# Shaping a nanobody against SsuB

Our target is the aliphatic sulfonates import ATP-binding protein SsuB.

Here is its sequence: MKHDTSASPPSSSPDTGRGLLAVRGVSKDYTSVHGETVHALDDVNLTVDEGEIIAIIGPSGCGKSTLLRMIAGLDDDYDGEIAWERPPRPGRDIGFVFQEPALLPWRTVEGNVRLGIEVQKERLDRADERVATLLELVGLSGFAKSFPKELSGGMRQRVAIVRALAYDPRILLMDEPFGALDAITRDRLHDDILRIWEETRKTIVFVTHSVEEAAYLADRVVVMSPRPGRLQAVHQVPLDRDRSPATRELPEFARFVGMLRGELR

And here is the starting nanobody, numbered sequentially: QVQLQESGGGLVQAGGSLRLSCAASGTSRILTRAGWYRQAPGKEREFVATINLFDRTNYADSVKGRFTISRDNAKNTVYLQMNSLKPEDTAVYYCAVKVLNPTRDYYWGQGTQVTVSS

All the structures and effects on binding we discuss come from computer prediction, not from experiments.

## CDR2 and CDR3 against the target

We begin with two changes in the binder's CDR2 loop, L53I and D55W. L53 rests against target T133, and D55 forms a salt bridge with target R126. The pair is predicted to be advantageous, so this mutant becomes the incumbent, the design we build on and compare against.

I53 still meets T133, while W55 lies against target R126 and E129. A broad ring may suit these long charged side chains better than a salt bridge does, though we cannot credit either change alone.

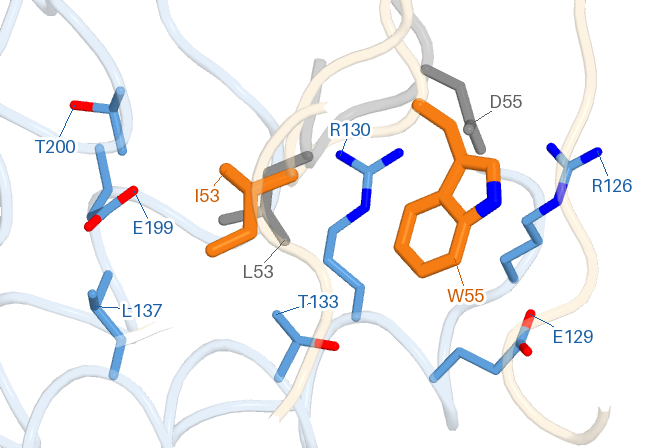
L53I and D55W near target R126, E129 and T133, with old side chains in gray, new ones in orange and target residues in blue. Throughout, dashed lines are the polar contacts of just the one model drawn; only those that persist from model to model count as bonds in the text.

Next come F54Y and, in CDR3, D105K. F54 nestles among target R130, L134, L165, D168, T200 and K202, whereas D105 only grazes target T5. Computed binding stays about level, and we keep the incumbent.

Y54 retains most of those neighbors, losing L134 but hydrogen bonding to the backbone of L165, and K105 just brushes target S6. The site seems to accept either aromatic ring.

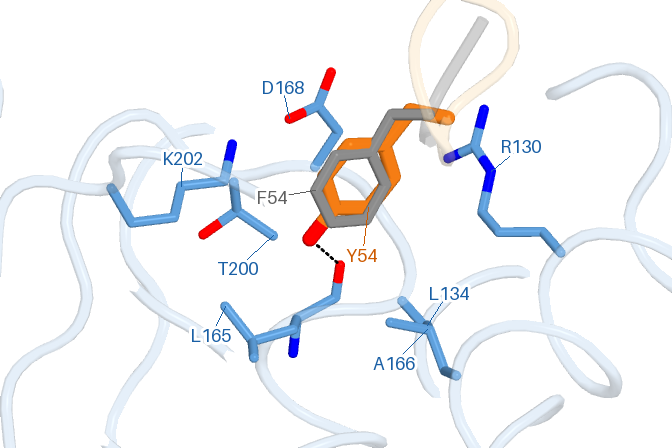
F54Y among target R130, L134, L165, D168, T200 and K202.

Now consider N101D, at a CDR3 asparagine in faint contact with target R195 and E199. It is predicted to be tolerated, with no clear gain, so we leave it behind. D101 finds no lasting partner, and there was probably little to lose in this pose.

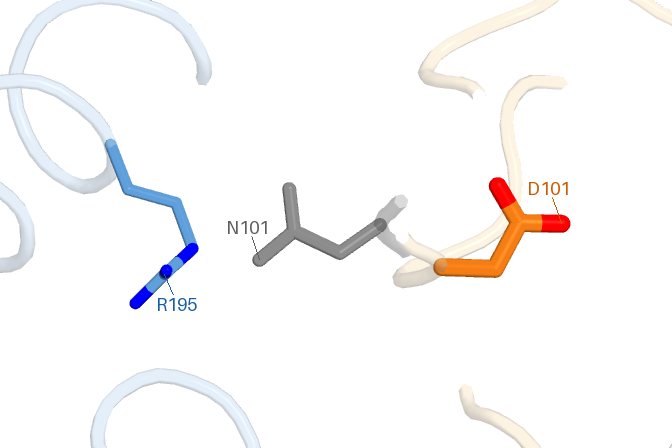
N101D beside target R195.

## CDR1 and the acidic residues E199, D168 and E136

Over in CDR1, T32 sits against target E199 and hydrogen bonds to it. What happens with T32R? Computed binding goes down sharply, and the incumbent stays.

The model cannot place this mutant reliably, so we have no new contacts to read. Arginine looks like a natural partner for glutamate, but it may be too long for a spot that threonine fits.

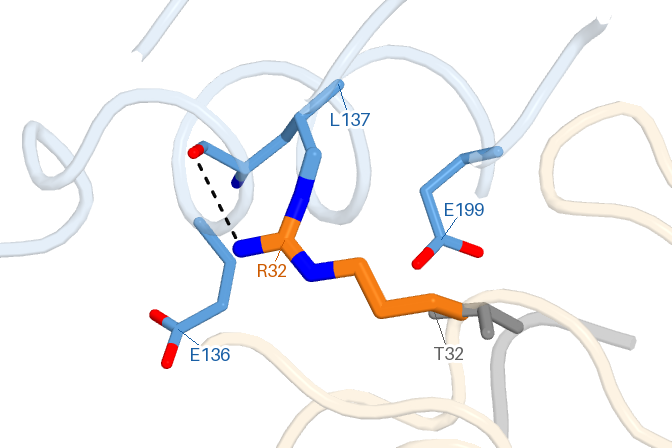
T32R with target E136, L137 and E199.

The next mutant combines R56E in CDR2 with Y107F in CDR3. R56 makes a salt bridge with target D168, close to the target's positive K202, and Y107 leans on target T5. This mutant is less likely to bind, by the model, and is set aside.

Its docking is uncertain. Putting a negative charge opposite D168 is a plausible cause, although the loss of the tyrosine hydroxyl could contribute.

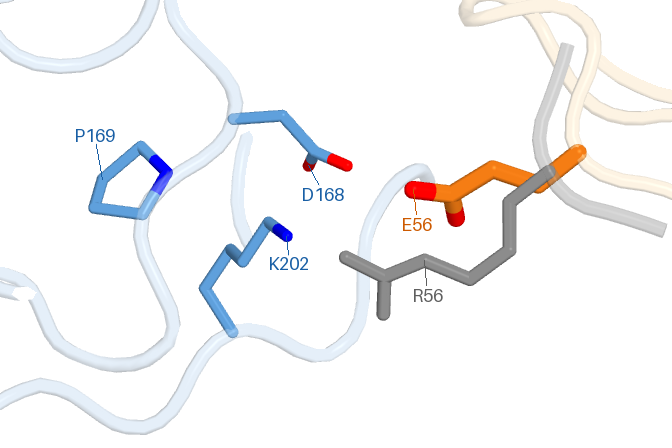
R56E near target D168, P169 and K202.

Now we pair T32P with Y107L, replacing the partners of target E199 and T5, respectively. The combination is predicted to be severely damaging and is dropped.

No dependable arrangement emerges. Proline has no hydroxyl to offer E199 and may distort the loop, but we cannot separate its effect from that of Y107L.

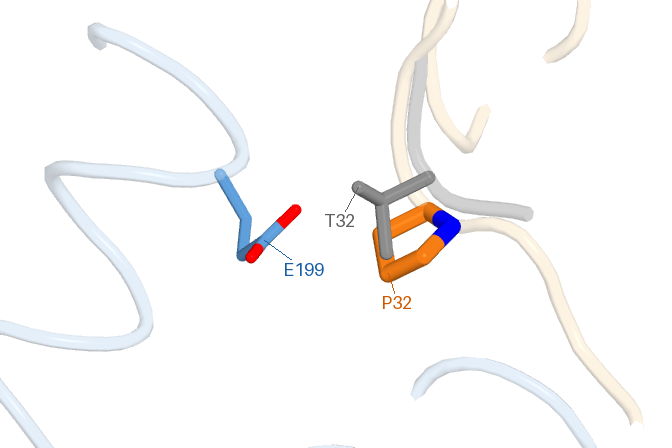
T32P beside target E199.

Nearby in CDR1 we try I30P, at an isoleucine that touches target E136 in the incumbent. The change is predicted to boost binding, and we carry it forward.

P30 touches the same glutamate, and binder W108 loses a hydrogen bond to the backbone of target A7, so the contacts do not explain the gain. Perhaps proline steadies a useful loop shape.

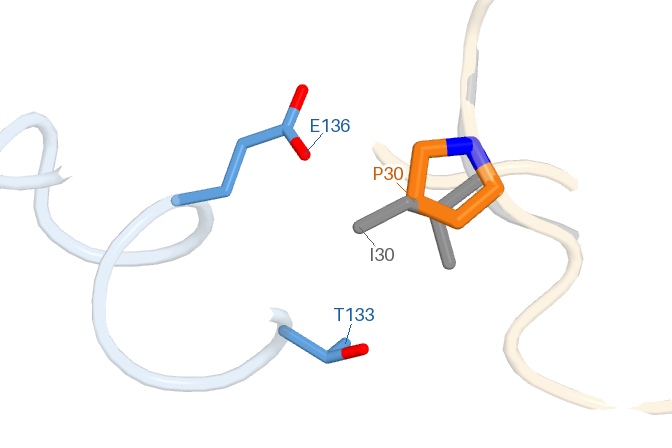
I30P with target T133 and E136.

With T32Q, the threonine bonded to target E199 gives way to a longer, neutral side chain that can also donate hydrogen bonds. By the model, this mutant is far less likely to bind, so T32 stays.

Its position on the target is unresolved. Taken together, arginine, proline and glutamine suggest that this site needs both small size and a well-placed hydrogen bond donor.

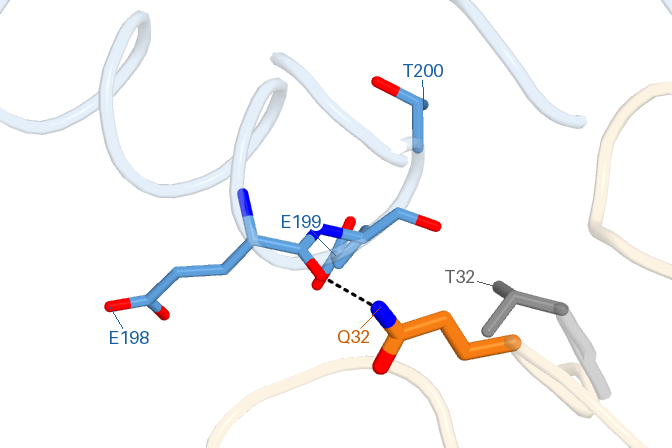
T32Q near target E198, E199 and T200.

## The aromatic contacts of CDR2 and CDR3

Let's turn to W55R with R104S. W55 covers target R126 and E129, while R104 in CDR3 contacts target E198 and forms a salt bridge with target D242. Together the changes are predicted to diminish binding greatly, and neither is kept.

R55 pairs with E129 but brings positive charge next to R126, and S104 has no stable contact. The backbone of binder F54 also loses its hydrogen bond to target R130. Repulsion, loss of the ring and loss of the D242 bridge could each play a part.

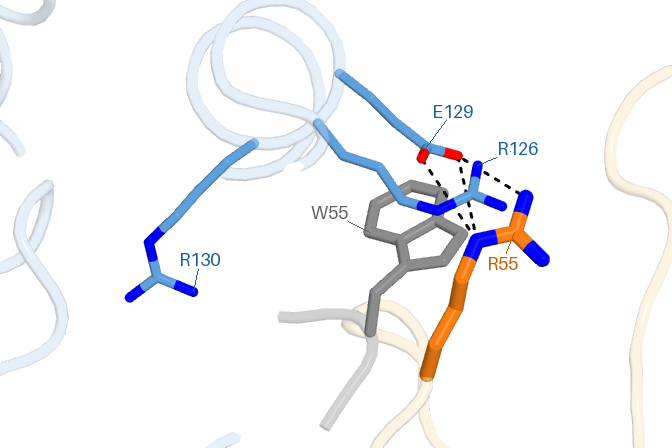
W55R with target R126, E129 and R130.

Within CDR3, we combine K98R and Y106T. K98 forms a salt bridge with target E199, and Y106 lies along target S8 and P9. Computed binding falls steeply, leaving the incumbent in place.

R98 reaches both E198 and E199 on the target, yet T106 only skims target T5, and binder F54, L100 and R104 each lose some packing. Added salt bridges apparently do not make up for a looser fit, though either change could be responsible.

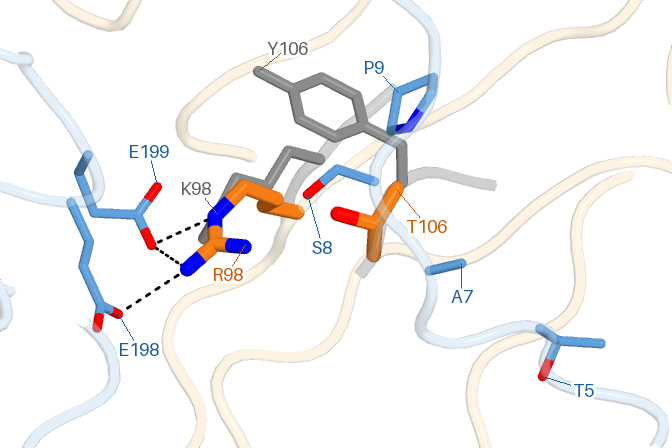
Y106T and K98R with target T5, S8, P9, E198 and E199.

Next are F54I and Y106Q. F54 occupies the pocket around target R130, L165 and T200, and Y106 still rests on target S8 and P9. The predicted effect is highly damaging, and we discard the mutant.

The model settles on no trustworthy complex. A branched isoleucine may fill the pocket less well than a flat ring, and polar glutamine may be a poor partner for P9.

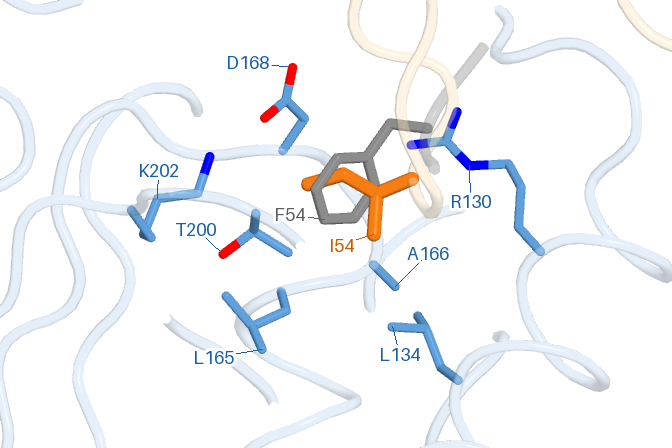
F54I among target R130, L134, L165, D168, T200 and K202.

Now take P102E with Y106L, both in CDR3. P102 has no consistent contact with the target, while Y106 meets target S8 and P9. Computed binding goes up, giving us a new incumbent.

E102 also stays free of the target, but L106 settles against target P9 and P10. Binder T50 and N52 pick up target P10 and S12, respectively, as some other contacts fade. Leucine plausibly suits those nonpolar proline rings, although an indirect contribution from E102 remains possible.

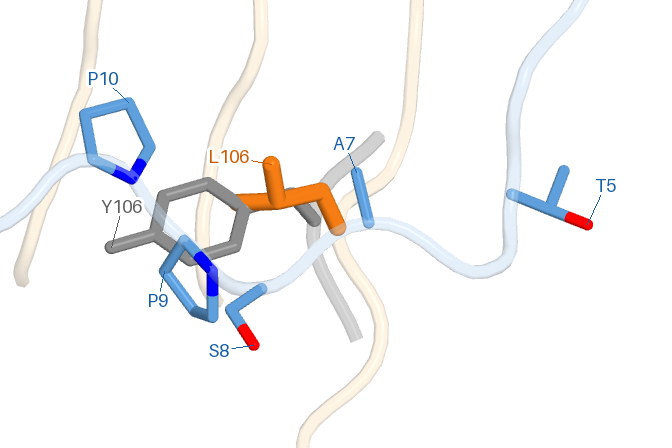
Y106L beside target S8, P9 and P10.

## Around target E198 to K202

V99P alters a CDR3 valine that has only a glancing contact with target E199. The mutant is more likely to bind, by the model, and takes over as incumbent.

P99 is just as loosely engaged, but the binder shifts. Its K98 now bridges to target E198 and its F54 regains packing against target R130, while the new T50 and N52 contacts disappear. Proline may be acting through loop shape, repositioning its neighbors.

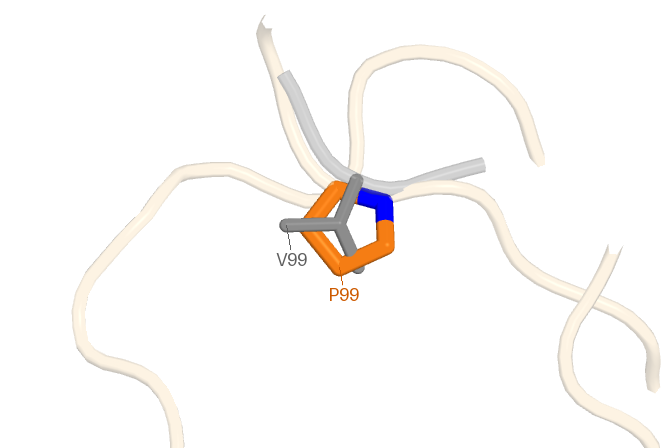
V99P, with no target residue near enough to be drawn.

Next door, K98I swaps the lysine paired with target E198 for a nonpolar side chain. This is predicted to diminish binding severely, so we retain lysine.

I98 makes no persistent contact, and the pose moves, with binder R104 now bridging to target E198 and D242. Because this change stands alone, it suggests that the lysine's charge pairing helps hold the favored orientation.

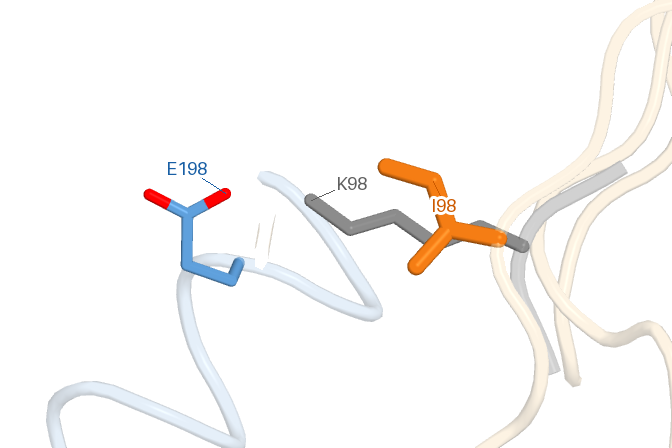
K98I beside target E198.

Consider F54E together with L100Q. F54 is surrounded by target R130, L165, D168, T200 and K202, and L100 in CDR3 presses against target E136, L137 and E199. Computed binding drops a long way, and the incumbent stands.

The mutant cannot be positioned with confidence. Both changes put polar groups where hydrophobic ones were packed, and E54 might also be repelled by D168, so either could account for the loss.

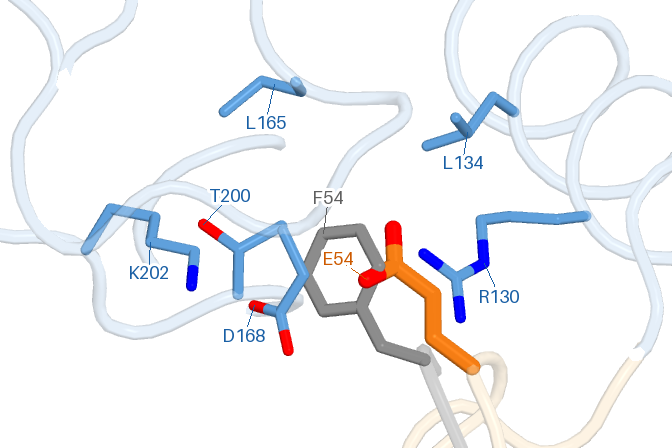
F54E, laid onto the earlier design's pose, among target R130, L134, L165, D168, T200 and K202.

## The whole interface

The best design overall carries I30P, L53I, D55W, V99P, P102E and Y106L. By the model, it is far more likely to bind than the starting nanobody, although confidence in its interface is moderate.

Here is its sequence: QVQLQESGGGLVQAGGSLRLSCAASGTSRPLTRAGWYRQAPGKEREFVATINIFWRTNYADSVKGRFTISRDNAKNTVYLQMNSLKPEDTAVYYCAVKPLNETRDLYWGQGTQVTVSS

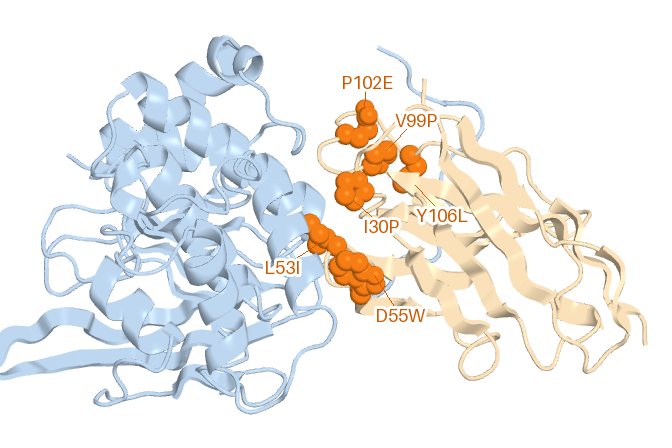
The final complex, with the target in pale blue, the binder in pale orange and side chains that differ from the start as orange spheres.

So what does SsuB want from a binder? The clearest lessons come from single changes. The predictions favor a small hydrogen bonding threonine at binder position 32 facing target E199, a lysine at 98 within reach of target E198 or E199, and prolines at 30 and 99, probably for loop shape.

With less certainty, because the changes came in pairs, they favor an aromatic ring at binder position 54 in the pocket by target L165, tryptophan at 55 over target R126 and E129, and arginine at 56 opposite target D168. They also lean toward leucines at 100 and 106, against target L137 and the target's P9 and P10, respectively.

They argue against long side chains or proline at binder position 32, isoleucine at 98, negative charge at 54 or 56, and giving up close packing for extra salt bridges.